# Substitutions in a minibinder against a DUF4180 protein

The target was a DUF4180 domain-containing protein from Bacillota.

Target sequence: MNYRVVNKNNVKYIEFASEAWKLSSEQDVVDCISICMEKDIYTIIFPSKVLSEDFFNLKTRLAGMALQKFINYHVKVAVIIEDEEQYNDRFKEMIMEANKGNNFRTFKNIQEAEIWISKL

Starting binder: SLSPEDLEALQELKNIVKEKQGMNDDAADFMVKIARLKYEPEDVEEYLREVGVDDPDKFERIKEAAMRR

Structure prediction before any mutation:
């Protein structure tokens, strides 16, 4: 699991990298939360390529479980998704519901995600 | 559309999730929304069992409410 701590211009978050690792299980979510607790930083940015194909398929329940755990542990999550059209309608509906809140949001680029984080 | 009975069943799901899983209010609200995004009966049933809906009568009412369009 590869990550880096970003601390700049009143923005602090943990950014996960996709080199040899993908979020694909409940244990991976728990591990992400554990890193947040260890670093005392409760904001995450995920590039979409860090998220497994199972995450984007709601029938696997991975996305739902992940989001409820992040919300329950007060972890704010941004996911960078450049092209939402590749995802099925159920995933897009979940994203629409999540984007109405202030706990999980999607953005087309990291700059927009950092703007959201700066307002938290 | 959701009847008063459907809304009551979904509120019961929220209460069960908060009690059995120790979820805060925002997480429980999200869990109820996820139940309604399932579109096959077996997916909804598996979800309800996983979150801890044990009472057979509540299970059926919540499943019906979750599947209602």
């Amino acid at each position: 699991m590869n990550y880096r701590v970003v601390n700049k211009n009143n923005v602090k978050y943990i950014e996960f990298a996709s080199e040899a690792w993908k979020l694909s299980s409940e244990q991976d979510v728990v591990d992400c939360i554990s890193i947040c607790m260890e670093k005392d930083i409760y904001t995450i940015i995920f590039p979409s390529k860090v998220l497994s194909e199972d995450f984007f398929n709601l029938k696997t329940r991975l996305a739902g479980m992940a989001l409820q755990k992040f919300i329950n542990y007060h972890v704010k999550v941004a996911v960078i998704i450049e092209d939402e059209e590749q995802y099925n309608d159920r995933f897009k509906e979940m994203i629409m519901e999540a984007n109405k809140g202030n706990n999980f949001r999607t953005f087309k680029n990291i700059q927009e995600a950092e703007i959201w984080i700066s307002k938290l | 559309s959701l009847s008063p009975e459907d809304l009551e069943a979904l509120q019961e799901l929220k209460n069960i999730v908060k009690e059995k899983q120790g979820m805060n209010d925002d997480a429980a609200d999200f869990m109820v929304k996820i139940a309604r995004l399932k579109y096959e009966p077996e997916d909804v049933e598996e979800y309800l069992r996983e979150v801890g809906v044990d009472d057979p009568d509540k299970f059926e009412r919540i499943k019906e409410a979750a599947m209602r369009r």

All structures and outcomes here were predicted by computation, and none was measured.

## Variant 1: D26->E, A35->M, D43->E

Within the binder, D26->E and A35->M in helix 2, together with D43->E in helix 3, decreased predicted affinity for the target. Two acidic side chains grew longer and an alanine became bulkier. Neither this variant nor the starting binder could be placed reliably on the target, so contacts could not explain the drop. The starting binder remained the template.

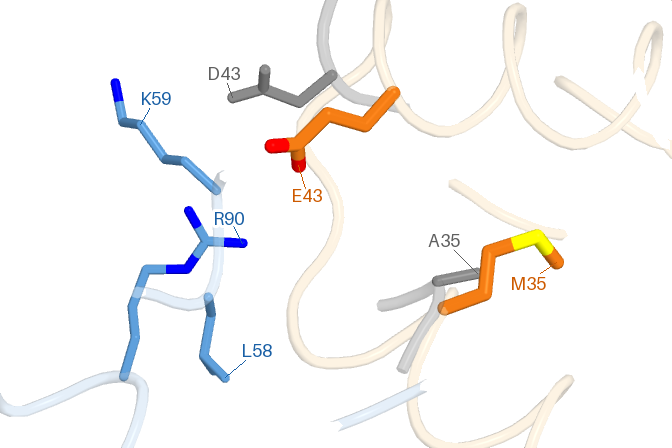
Binder substitutions D43->E and A35->M near target L58, K59 and R90, with old side chains in gray, new ones in orange and target residues in blue. These views use one predicted model apiece and draw its polar contacts as dashes; a bond that most other predictions lack is treated as absent in the text.

## Variant 2: K14->F, D26->E, D43->E

With K14->F, D26->E and D43->E, the binder was predicted to hold the target less firmly. The same longer acids now came with an aromatic ring in place of a positive charge in helix 1. The binding geometry stayed uncertain, and no single substitution could be blamed.

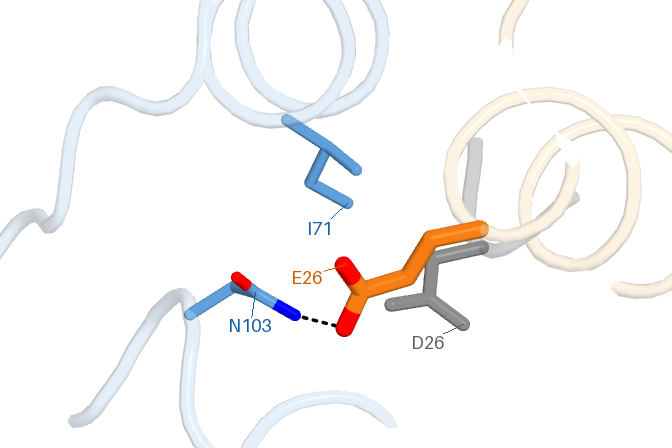
Binder substitution D26->E with target I71 and N103.

## Variant 3: N24->Q, K33->R

With N24->Q and K33->R, the modelled association seemed to hold at about the same level. This variant could be placed: binder R33 in helix 2 lay against target E97 and K100, forming a salt bridge with E97, while binder Q24, in a loop, found no lasting partner. The pair brought no clear gain and was not kept.

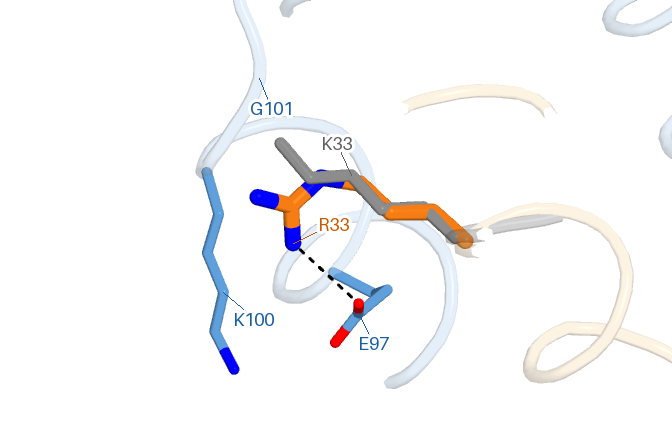
Binder substitution K33->R with target E97, K100 and G101, the old binder overlaid on the new pose.

## Variant 4: Y39->W, R69->Q

The binder loop substitutions Y39->W and R69->Q lowered computed affinity. One enlarged an aromatic ring and the other removed a positive side chain at the C-terminus. Without a dependable structure, the cause remained open.

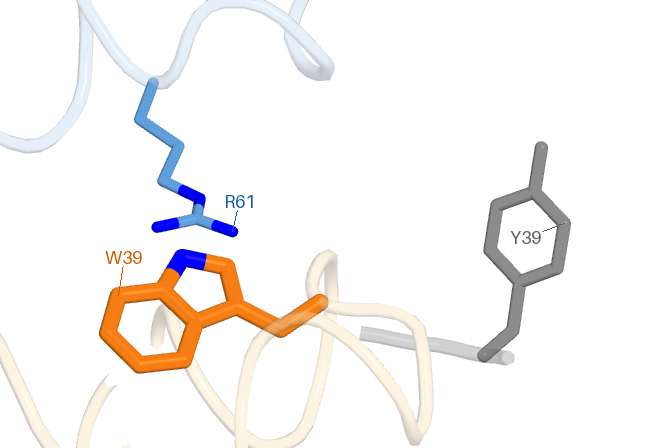
Binder substitution Y39->W with target R61, the old binder overlaid on the new pose.

## Variant 5: M23->Y, D26->V

With M23->Y and D26->V, the binder was expected to grip the target less firmly. A flexible loop methionine became aromatic, and a helix 2 acid became valine, which generally suits helices poorly. No trustworthy contacts were available to explain the loss.

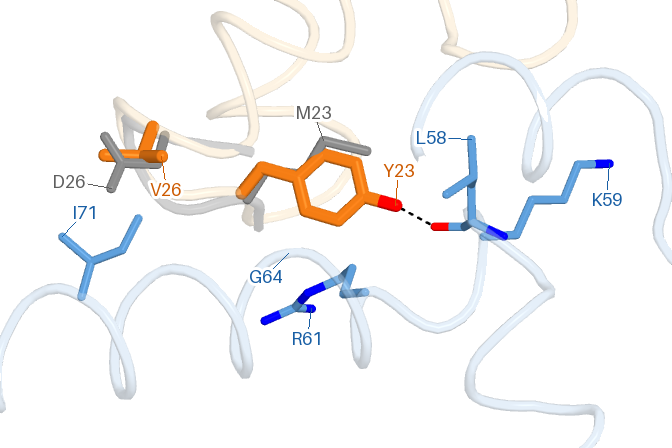
Binder substitutions M23->Y and D26->V with target L58, K59, R61, G64 and I71, the old binder overlaid on the new pose.

## Variant 6: Y39->E, E46->D, K58->T

With Y39->E in a loop, E46->D in helix 3 and K58->T in helix 4, the predicted association seemed to deteriorate. The binder became more negative, but its position on the target was too uncertain to link that to the result.

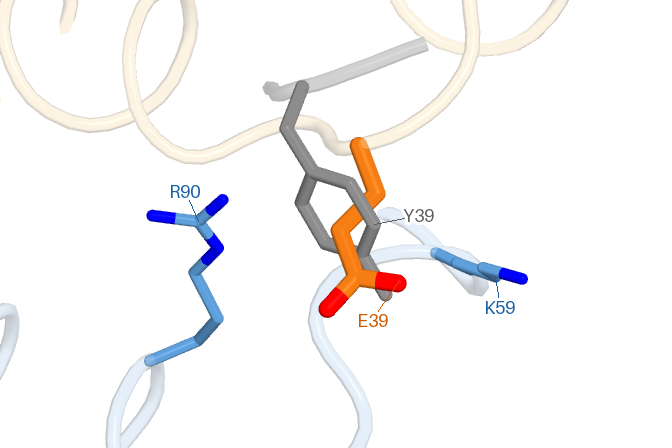
Binder substitution Y39->E with target K59 and R90.

## Variant 7: F30->V

Within binder helix 2, F30->V alone decreased predicted affinity. The complex again had no settled geometry, but the loss suggested that phenylalanine offered a broad nonpolar surface that the smaller valine could not replace.

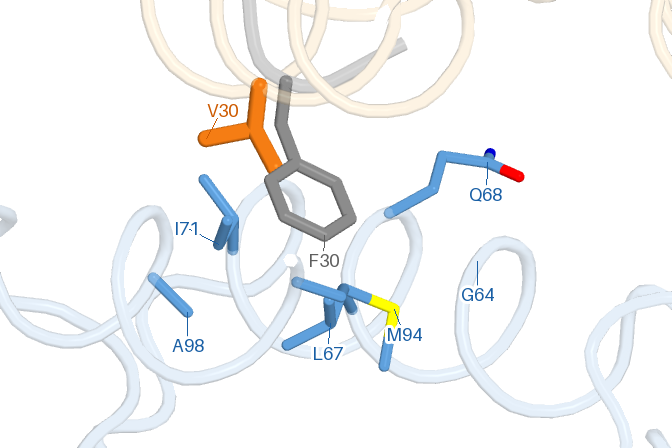
Binder substitution F30->V with target G64, L67, Q68, I71, M94 and A98.

## Variant 8: L37->F

With L37->F in helix 2, the binder was predicted to hold the target far more firmly. It now took up a well-defined position, with the backbone of binder F37 hydrogen-bonded to target R90. A backbone bond needs no phenylalanine, so it explained the gain only partly. In this sequence, the larger ring may have helped seat the helix. This variant became the template.

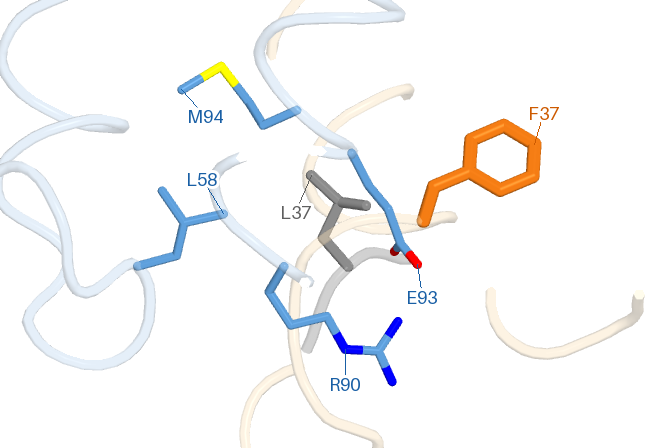
Binder substitution L37->F with target L58, R90, E93 and M94.

## Variant 9: F37->L, K38->L, Y39->E

With F37->L, K38->L and Y39->E, the modelled association seemed to deteriorate sharply. Binder L37 met target L58, E93 and M94 but lacked the backbone bond to R90. Binder L38 kept the lysine's contact with target L58 but not M94, and binder E39 formed a salt bridge with target R90, whereas the tyrosine had rested against R61.

The whole binder shifted. Its Q21 gained a hydrogen bond to target Q68, but its G22 and N24 lost theirs to the target's I71 and N72 segment. That loss may have outweighed the new contacts, though the substitutions could not be judged separately.

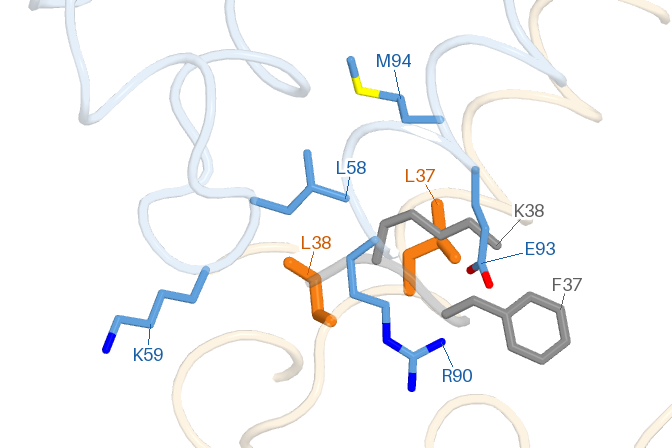
Binder substitutions F37->L and K38->L with target L58, K59, R90, E93 and M94, the old binder overlaid on the new pose.

## Variant 10: D26->K, K38->R

Within the binder, D26->K and K38->R greatly decreased computed affinity. In the template, D26 had grazed target I71 and N103, and K38 had lain against target L58 and M94. The variant could no longer be placed reliably. Either the charge reversal or the bulkier guanidinium group beside nonpolar residues might have been responsible.

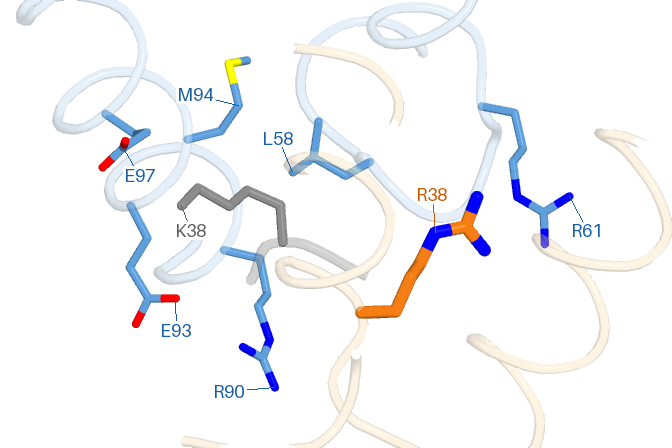
Binder substitution K38->R with target L58, R61, R90, E93, M94 and E97, the variant overlaid on the earlier design's pose.

## Variant 11: I34->F, Y39->P, Y47->L

With I34->F, Y39->P and Y47->L, the binder was predicted to hold the target much more firmly. In helix 2, binder I34 had touched target M94, whereas F34 reached L58, A63 and G64. Small residues such as alanine and glycine leave room for a ring to approach a helix closely. Binder P39 traded the tyrosine's contact with target R61 for L58, K59 and R90, and binder L47 gave up a faint contact with R61.

Elsewhere, binder F30 settled against target G64 and Q68, and binder N24 gained a hydrogen bond to target N72. Binder F37 and E40 lost their polar links to target R90, and binder K38 no longer nestled against target L58. Better nonpolar fit plausibly outweighed those losses, but the credit belonged to the set, which became the template.

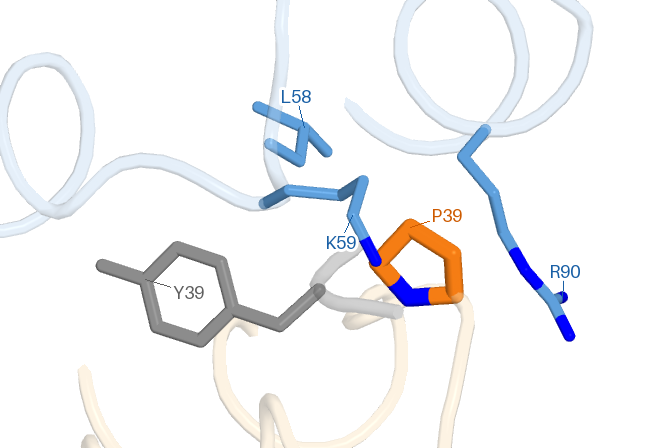
Binder substitution Y39->P with target L58, K59 and R90, the old binder overlaid on the new pose.

## Variant 12: M23->L, D26->E

With M23->L and D26->E, the predicted association seemed to weaken greatly. Binder L23 still touched target Q68, and binder E26 leaned on target I71, which the aspartate had only brushed. However, hydrogen bonds from binder G22 and N24 to target N72 disappeared, as did the salt bridge from binder K33 to target E97. New contacts from binder F34 to target M94 and binder E46 to target R61 apparently could not make up for the disturbed loop.

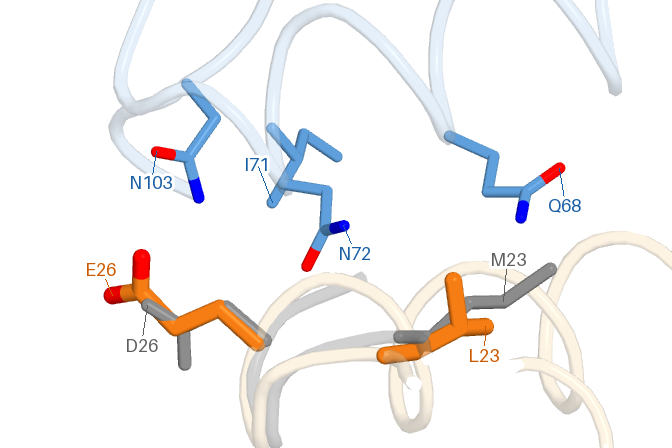
Binder substitutions M23->L and D26->E with target Q68, I71, N72 and N103.

## Variant 13: M23->S, F30->N, E50->D

Together, M23->S, F30->N and E50->D cut the binder's predicted affinity steeply. In the template, M23 had touched target Q68, F30 had covered target G64, L67, Q68 and I71, and E50 had formed a salt bridge with target R61. The shorter, polar replacements probably could not maintain these contacts, and no reliable placement remained.

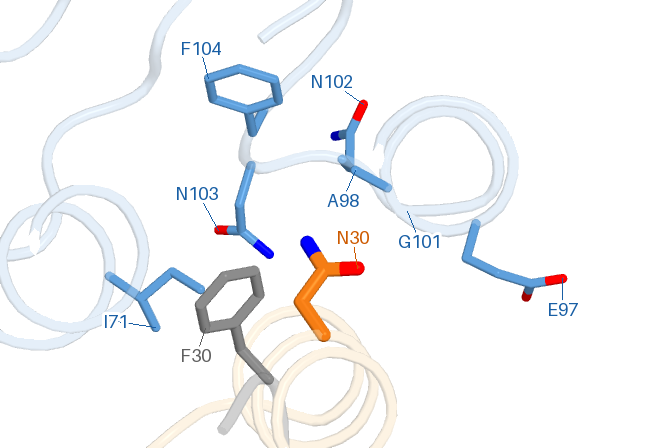
Binder substitution F30->N with target I71, E97, A98, G101, N102, N103 and F104.

## Variant 14: E46->W

With E46->W in helix 3, the binder was expected to hold the target far less firmly. The glutamate had skimmed target K59, while the tryptophan lay against target R61. Binder F34 gained contact with target M94, but binder P39 lost target R90. Removing an acid near basic target residues, or adding so much bulk, may have caused the drop.

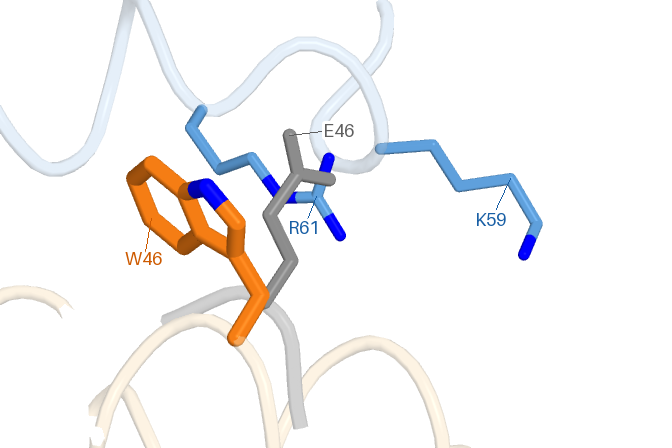
Binder substitution E46->W with target K59 and R61.

## Variant 15: F37->W, R69->E

With F37->W and R69->E, the computed association seemed to deteriorate severely. Binder W37 kept target M94 and E97 but lost E93, and binder P39 again parted from target R90. Binder R69 had sat near that same positive R90, while E69 made no persistent contact. Relieving the repulsion should have helped, so an oversized ring was the likelier culprit, though it was not tested alone.

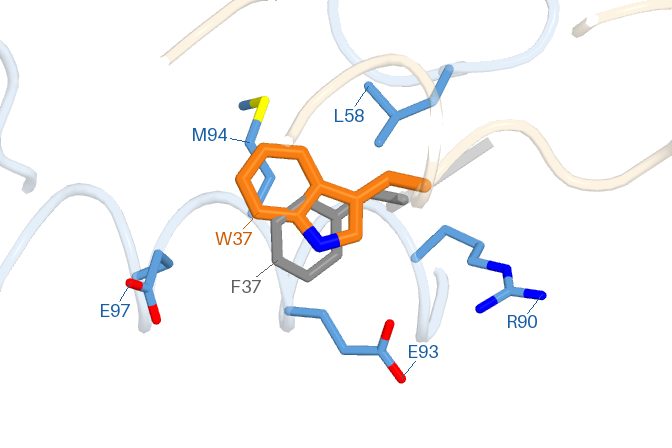
Binder substitution F37->W with target L58, R90, E93, M94 and E97.

## Variant 16: F37->L, K38->L

Within the binder, F37->L and K38->L increased predicted affinity, and both were kept. Binder L37 retained target E93 and M94 but not E97. Binder L38 exchanged the lysine's hydrogen bonds to the backbone of target L58 and T60 for nonpolar contact with L58. Binder F34 left target A63 and gained R61 and M94, and binder L47 also reached R61. Binder K33 lost its salt bridge to target E97, and binder P39 its contact with target K59.

The same pair had fared badly in variant 9, alongside binder I34, E39 and Y47. Its value therefore seemed to depend on its neighbors, and a ring at binder position 34 may have made one at 37 unnecessary.

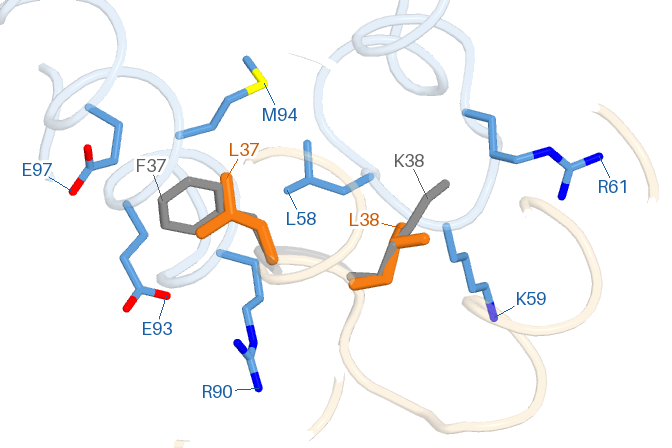
Binder substitutions F37->L and K38->L with target L58, K59, R61, R90, E93, M94 and E97.

## The resulting binder and the target's preferences

Variant 16 was the best overall, ranking far above the start in the predictions. It carried I34->F, K38->L, Y39->P and Y47->L, with position 37 back at leucine.

Final binder: SLSPEDLEALQELKNIVKEKQGMNDDAADFMVKFARLLPEPEDVEELLREVGVDDPDKFERIKEAAMRR

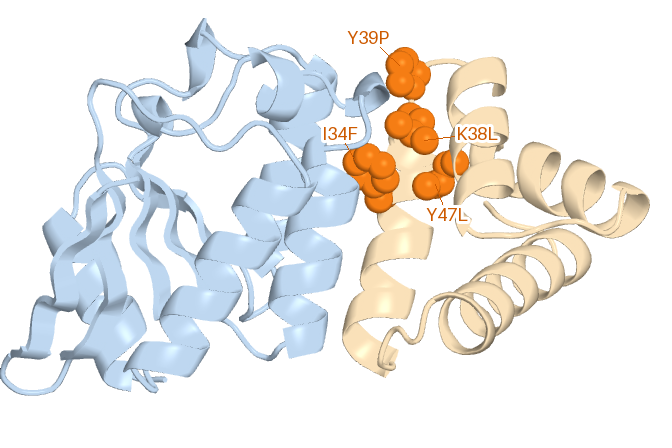
The whole final complex, with the target in pale blue, the binder in pale orange and side chains that differ from the start as orange spheres.

The predictions favored a nonpolar face on binder helix 2, with aromatic F30 over target G64, L67, Q68, I71 and M94, and aromatic F34 against target L58, R61, G64 and M94. Alongside F34, P39 and L47, leucines suited binder positions 37 and 38, meeting target M94 and L58 respectively. At one edge, binder G22 and polar N24 hydrogen-bonded to target N72, while binder M23, A27 and M31 surrounded target Q68. On helix 3, the acidic binder residues D43 and E50 met target K59 and R61.

The predictions disfavored valine at binder position 30 and tryptophan at 46. Variants that changed binder M23 or D26, or introduced W37 or E39, also fared worse, but those warnings were less certain because each came with other substitutions.